Side-chain edits in a minibinder against a DarT domain-containing protein

The target is a bacterial DarT domain-containing protein.

Target sequence: MKSIISKYKTLEGVWHFTDHANLESIKQHGLLALSELEKRGITIPAPGGNEWSHDADKMKKLDKYVHLAFVDEHPMAYRAREDGRIKNLIWLKIDASVILGGDVYFCADVANKSGVSVLTAEQAKDHIDFEVLFTYMDWRDPAIQNRRQSAKKAQILVPKMIPIDKILMVKNG

Starting minibinder sequence: SVRARLRGLSSDELLALARRLMERANRRGPRMTPREYNRAETRLSAAIESVEMNPGGPPSPSVLSALEAGLAE

Structure prediction before any mutation:
């Protein structure tokens, strides 16, 4: 992933959506994976705000990861807001260096979706369309539209937590 | 109502409708601002994902909202 960050200068940060209500807990403890919240006995105000489903994460053993997106637009964020699981959606911009960490994994599609494989960093370089996400392309071209619609669903799986000093900004969604 | 008609559709019919609306949004993209296109694309993409993740279940509020908005465009 170091080569990807070096190649694409617009990849300055990666993104997490959550409910604004969780922000004080994040400032106090960092951004914790579901399993870390449970291990520490921390209850957050809006537990459904940053995950598709806790049960699906546990079944796929993805509850030990913080889930991130490469861009601050994701169909699951829209779904979470419209279904009422998030009342006040915010995006956290996270230092892109977190994707270089040991035991960081990736998905080329929504991680909780059936049949989606968990990828290593080397596999992700061949399966995620970073070019369509991080370079200028004519969004009016149907081929570019299709590539981007697929690529923006990609997720990053960071083990345990993201410390507060890696959270660069809060953006209203 | 539009919502009543949408609730009567199967998962396959909802997906077909969502994909047809996406194709229409893509064709209309040159006449839209980037923000308008991204909004339409994002809500239809979310509807497709929601139906695919829960096949055979009733359409969620987000699916209904996205398809209503797409039909109104």
């Amino acid at each position: 992933m170091k080569s990807i960050i070096s190649k694409y200068k617009t990849l300055e940060g990666v993104w997490h959506f959550t409910d604004h209500a969780n922000l004080e807990s994040i400032k106090q403890h960092g951004l914790l994976a579901l399993s870390e919240l449970e291990k520490r006995g921390i209850t957050i105000p809006a537990p459904g705000g940053n995950e598709w489903s806790h049960d699906a994460d546990k079944m796929k053993k993805l509850d030990k990861y913080v889930h991130l997106a490469f861009v601050d637009e994701h169909p699951m964020a829209y779904r979470a807001r419209e279904d009422g699981r998030i009342k006040n959606l915010i995006w956290l911009k996270i230092d892109a260096s977190v994707i270089l960490g040991g035991d960081v994994y990736f998905c080329a599609d929504v991680a909780n979706k059936s049949g989606v494989s968990v990828l290593t960093a080397e596999q992700a370089k061949d399966h995620i369309d970073f070019e369509v996400l991080f370079t200028y392309m004519d969004w009016r071209d149907p081929a570019i539209q299709n590539r981007r619609q697929s690529a923006k669903k990609a997720q990053i799986l960071v083990p345990k937590m993201i410390p507060i000093d890696k959270i660069l900004m809060v953006k209203n969604g | 109502s539009v919502r009543a008609r949408l609730r009567g559709l199967s998962s396959d019919e909802l997906l077909a409708l969502a994909r047809r609306l996406m194709e229409r949004a893509n064709r209309r993209g040159p006449r839209m601002t980037p923000r308008e296109y991204n909004r339409a694309e994002t809500r239809l993409s979310a509807a497709i994902e929601s139906v695919e993740m829960n096949p055979g279940g009733p359409p969620s509020p987000s699916v209904l909202s996205a398809l209503e908005a797409g039909l109104a465009e």

All structures and binding changes described here are a computational model's predictions, and none has been measured.

The first candidate carries Ser62→Gln, in helix 4 of the binder. The serine rests against the target's Glu82 and hydrogen-bonds with its Asp83, partly through the backbone. Predicted binding is reduced relative to the starting design. The model cannot place this variant reliably, so its contacts are unknown. Glutamine is probably too long to reproduce serine's close-range hydrogen bonding. The starting design remains the best design so far.

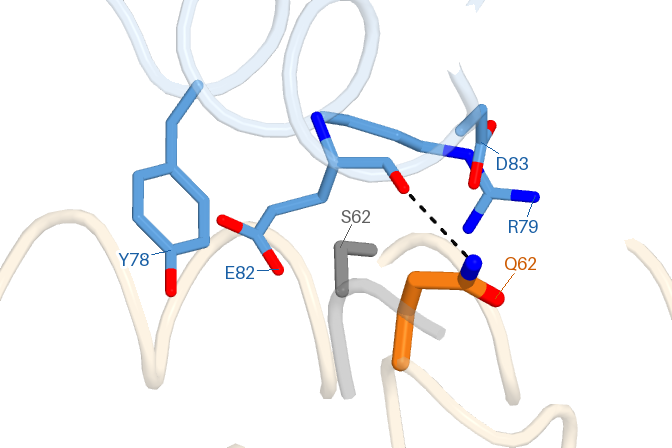
Ser62→Gln beside target Tyr78, Arg79, Glu82 and Asp83, with the old side chain in gray, the new one in orange and target residues in blue. These views use one predicted model apiece and draw its polar contacts as dashes; the discussion ignores those that don't recur across predictions.

In helix 2, Asn26→Ser shortens a binder side chain that lies against the target's Gln145 and hydrogen-bonds to it. Predicted binding is essentially unchanged. Serine gives up the packing but keeps a hydrogen bond to Gln145, which suggests that either small polar residue can serve here. The edit is not carried forward.

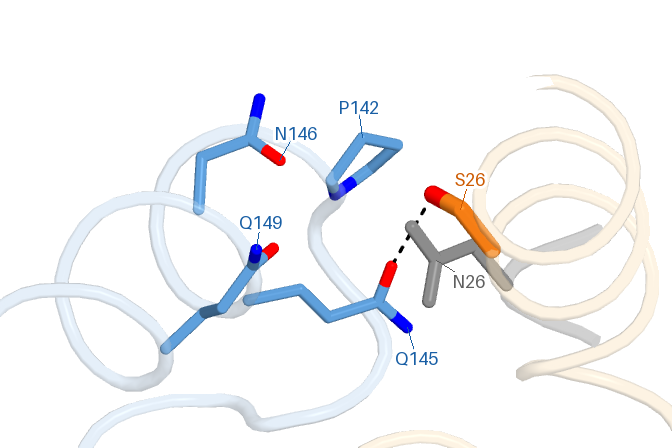
Asn26→Ser with target Pro142, Gln145, Asn146 and Gln149.

Tyr37→Phe removes a hydroxyl group from the binder's helix 3. The tyrosine sits against Trp139 and Gln145 of the target and forms a hydrogen bond with its Gln149. The predicted effect is negative, and tyrosine stays. No dependable bound structure emerges, but since phenylalanine preserves the ring, the hydroxyl appears to be useful beside these polar target residues.

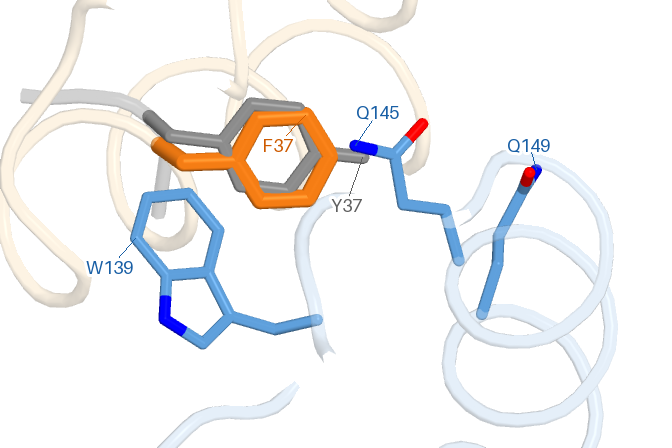
Tyr37→Phe with target Trp139, Gln145 and Gln149.

Farther along helix 3, Met53→Glu puts an acid in place of a methionine that contacts the target's Met76. The result is a large predicted gain. Glu53 forms a salt bridge with target Arg79, while the binder's Ala46 comes into contact with the same arginine and its Pro61 meets target Asp83. The charge pair seems to be worth more than the hydrophobic contact it replaces, and it may also hold Arg79 where the binder can fit around it. This candidate becomes the best design so far.

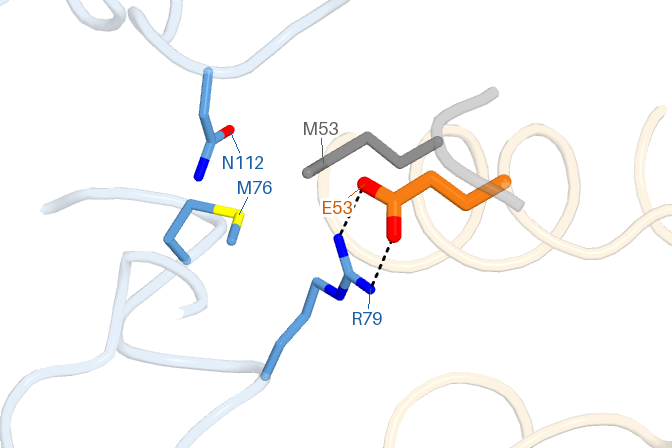
Met53→Glu with target Met76, Arg79 and Asn112.

On that background, Ala46→Val enlarges a helix 3 residue nestled among the target's Pro75, Tyr78 and Arg79. The edit is predicted to be severely damaging and is set aside. The model finds no convincing arrangement for the complex. A likely explanation is that the space fits a methyl group and little more, so that a branched side chain holds the helix away from the target.

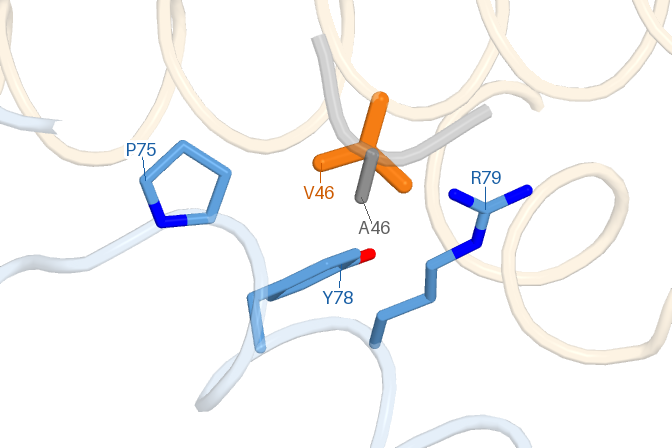
Ala46→Val with target Pro75, Tyr78 and Arg79.

Tyr37→Asp exchanges the binder's aromatic contact with target Trp139 and Gln145, along with its hydrogen bond to Gln149, for a short acid. Predicted binding is greatly reduced, and Tyr37 is retained. The variant's contacts cannot be assigned with confidence. The loss exceeds that seen with phenylalanine, which suggests that the ring matters as well as the hydroxyl: aspartate offers neither its reach nor its broad surface.

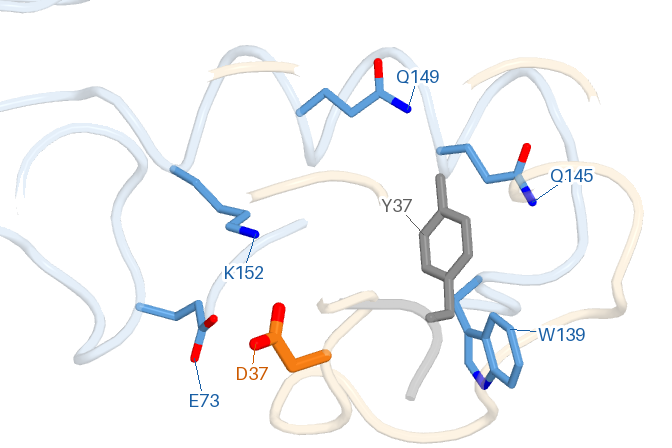
Tyr37→Asp, superimposed on the earlier design's pose, with target Glu73, Trp139, Gln145, Gln149 and Lys152.

The next candidate, Ala46→Asp, introduces a charge where the binder's methyl group meets target Pro75, Tyr78 and Arg79. A large predicted loss follows, so alanine stays. There is no trustworthy bound structure to show whether the acid reaches Arg79. Because both a nonpolar and a charged replacement fare badly, excess size is the simplest shared explanation, although valine and aspartate are also poorer helix formers than alanine.

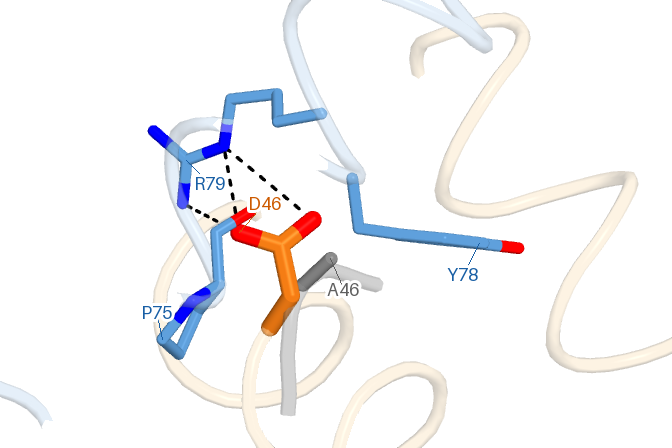
Ala46→Asp with target Pro75, Tyr78 and Arg79.

Glu41→Ser alters a helix 3 residue that leans on the target's Gln149 and forms a salt bridge with its Lys152. The edit is expected to reduce affinity and is not kept. Serine still touches Gln149, but the salt bridge is gone. Elsewhere, binder Asn26 gains a hydrogen bond to Gln149, and binder Ser65 loses its packing against target Glu82. The missing charge pair is the most likely cost, and the new hydrogen bond apparently does not repay it.

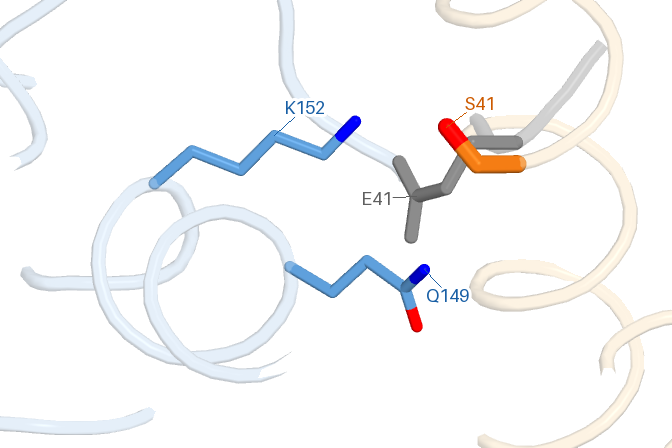
Glu41→Ser with target Gln149 and Lys152.

In the binder loop leading into helix 3, Met32→Val replaces a residue that only grazes the target's Trp139. Predicted binding is improved. Valine settles against the tryptophan, and binder Arg39 gains a backbone hydrogen bond with target Glu73. A compact, less flexible hydrophobic group may present a steadier surface to the indole ring. Val32 joins Glu53 in the best design so far.

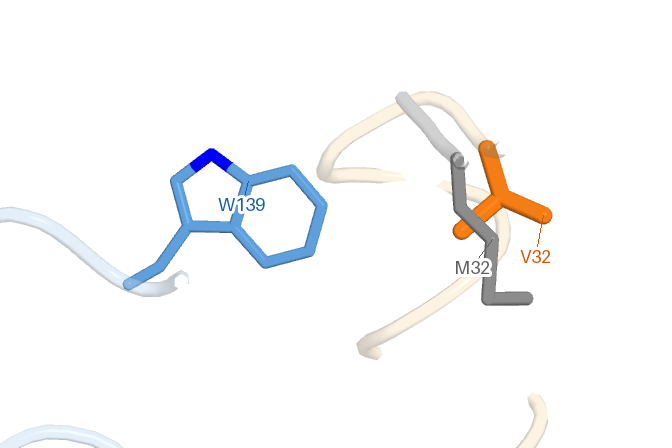
Met32→Val with target Trp139.

Thr42→Ser takes a methyl group from the middle of helix 3. In the best design so far, this threonine hydrogen-bonds to target Glu73 and Lys152 and fits against Glu73, His74 and Pro75. The predicted effect is strongly negative, and threonine is kept. Although serine retains a hydroxyl, the binder's placement becomes uncertain. The methyl group plausibly both fills space against the target and orients the hydroxyl toward its partners.

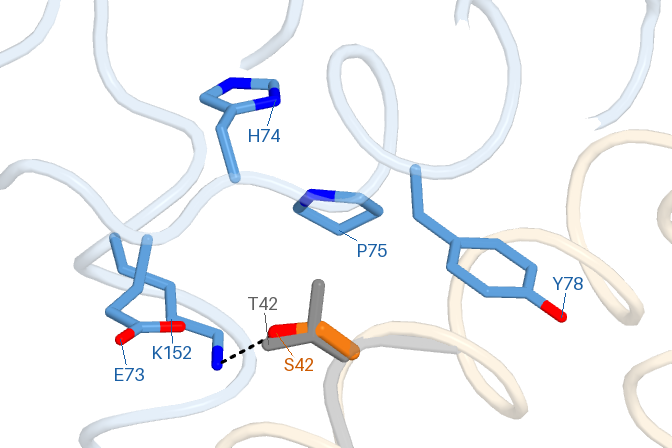
Thr42→Ser with target Glu73, His74, Pro75, Tyr78 and Lys152.

At the neighboring binder position, Arg43→Val shortens a side chain that lies along the target's Tyr78. Predicted binding falls sharply, so the arginine remains. The model settles on no reliable complex. Arginine's long chain and flat guanidinium group are well suited to covering an aromatic ring, whereas valine probably cannot reach it and is less comfortable in a helix.

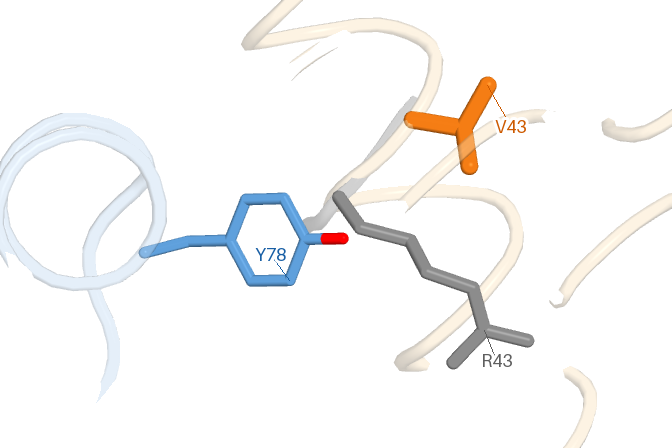
Arg43→Val, superimposed on the earlier design's pose, with target Tyr78.

In helix 4, Ser65→Val replaces a serine that both touches and hydrogen-bonds to the target's Glu82. This edit is expected to reduce affinity greatly and is dropped. Valine makes only glancing contact with target Tyr78 and Glu82. Binder Met22 gains contact with target Gln149, but binder Thr42 and Pro61 lose their packing against target His74 and Asp83, respectively, and binder Ala66 loses its backbone hydrogen bond with Tyr78. The bulkier, nonpolar group seems to unseat the binder well beyond the edited position.

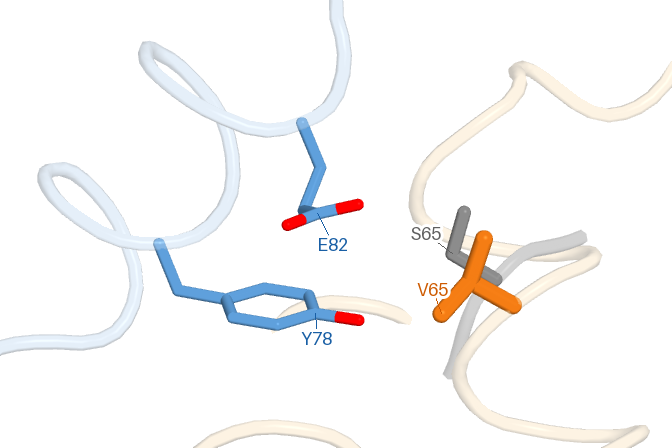
Ser65→Val with target Tyr78 and Glu82.

Met22→Arg places a positive charge in helix 2, where the methionine now just brushes the target's Gln149. The outcome is a predicted loss, and Met22 stays. Arginine makes fuller contact with Gln149, so the contacts do not explain the result.

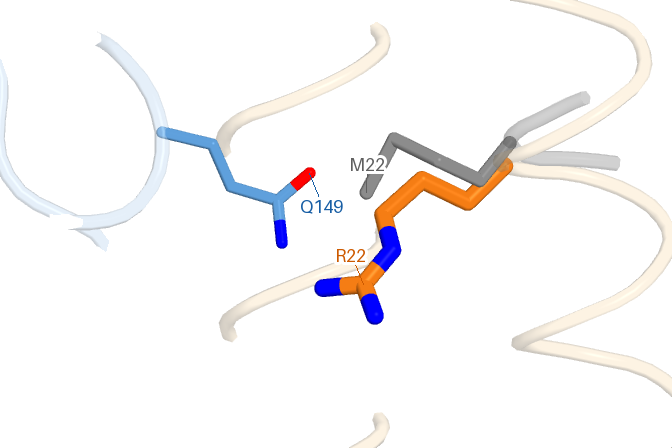
Met22→Arg with target Gln149.

Thr33→Met changes the binder loop residue immediately before helix 3, which has only marginal contact with target Trp139. The edit is predicted to be damaging and is not adopted. Methionine finds no consistent partner on the target. So little contact is lost that the cause may lie within the binder, since threonine often caps the start of a helix and methionine cannot do so.

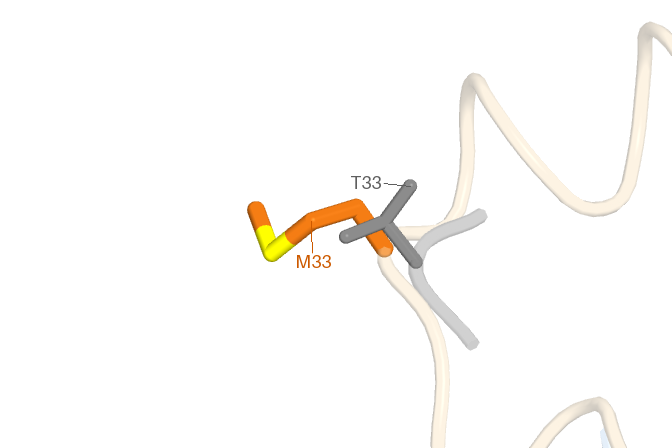
Thr33→Met, with no target residue near enough to be drawn.

At the start of helix 3, Pro34→Glu replaces a proline that rests on the target's Trp139. The predicted effect is positive, and the edit is carried forward. Glutamate keeps the contact with Trp139, while binder Asn26 loses a hydrogen bond to target Gln145. These contacts do not account for the gain. One possibility is that the negative charge stabilizes the amino end of the helix while the side chain's methylene groups still meet the ring.

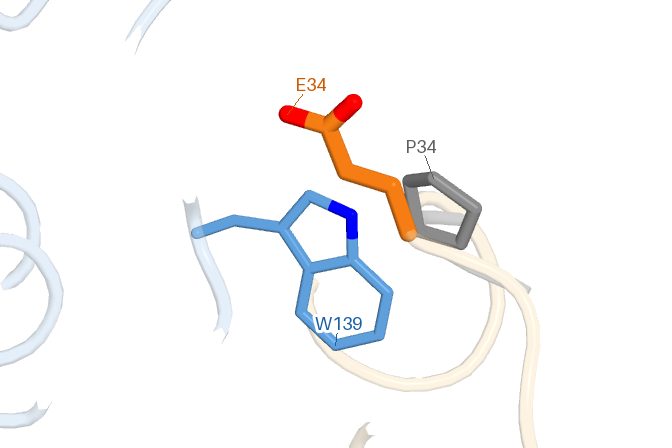
Pro34→Glu with target Trp139.

Thr42→Glu puts a longer, acidic side chain where the binder's threonine hydrogen-bonds to target Glu73 and Lys152 and sits against Glu73, His74 and Pro75. Predicted binding is greatly reduced, and the edit is discarded. Glutamate touches target His74 and Tyr78 but lies near the like charge of Glu73, and binder Arg39 loses its backbone hydrogen bond with that residue. Repulsion probably compounds the loss of threonine's hydrogen bonds. Together with the serine result, this points to a site that is sensitive to shape as well as polarity.

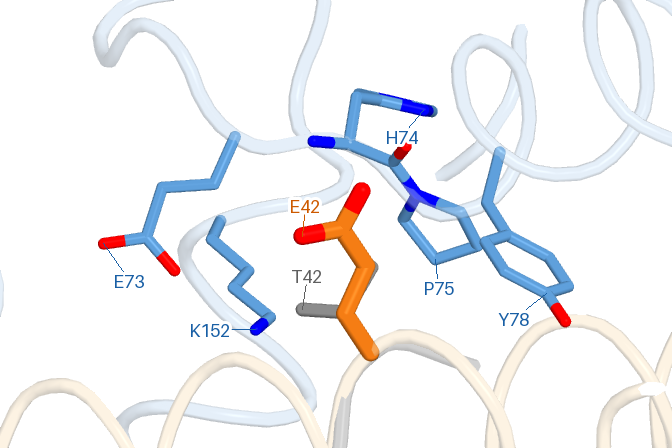
Thr42→Glu with target Glu73, His74, Pro75, Tyr78 and Lys152.

The best design overall carries Met32→Val/Pro34→Glu/Met53→Glu. Its predicted binding is greatly improved over the starting design, and its interface is modelled with confidence.

Final sequence: SVRARLRGLSSDELLALARRLMERANRRGPRVTEREYNRAETRLSAAIESVEENPGGPPSPSVLSALEAGLAE

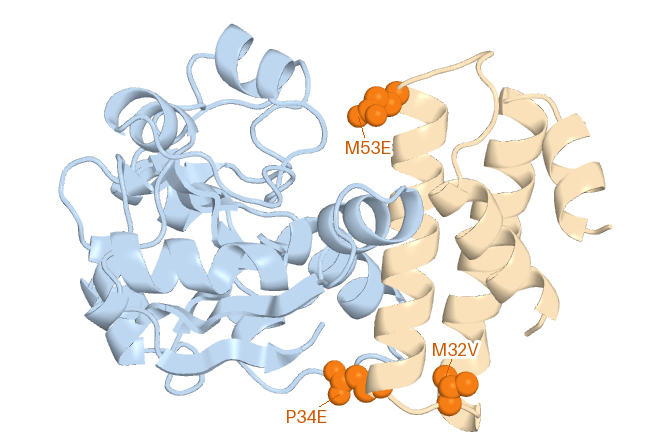
The whole final complex, with the target in pale blue, the binder in pale orange and the side chains that differ from the start as orange spheres.

Against this target, the predictions favor an interface carried by the binder's helix 3, with acids placed opposite basic residues. Binder Glu53 pairs with target Arg79, the edit with the largest predicted gain, and binder Glu41 pairs with target Lys152. Between them, the preference is for a close fit to the target stretch from Glu73 to Arg79: threonine at binder position 42 for its hydroxyl and methyl together, a long arginine at 43 against Tyr78, and a small alanine at 46.

Around target Trp139, the predictions favor a binder with valine at 32, threonine at 33, glutamate at 34 and tyrosine at 37, although the tyrosine's hydrogen bond to target Gln149 is absent from the final model. In helix 4, they favor small polar serines at 62 and 65, facing target Asp83 and Glu82. Binder position 26 accepts either asparagine or serine.

The binder changes to avoid, according to the predictions, are added bulk at 46, 62 or 65, an acid at 42 beside target Glu73, arginine at 22, and trimming the side chains at 37, 41, 42 or 43. At the most closely fitted of these sites, even the loss of a methyl group is expected to cost much affinity.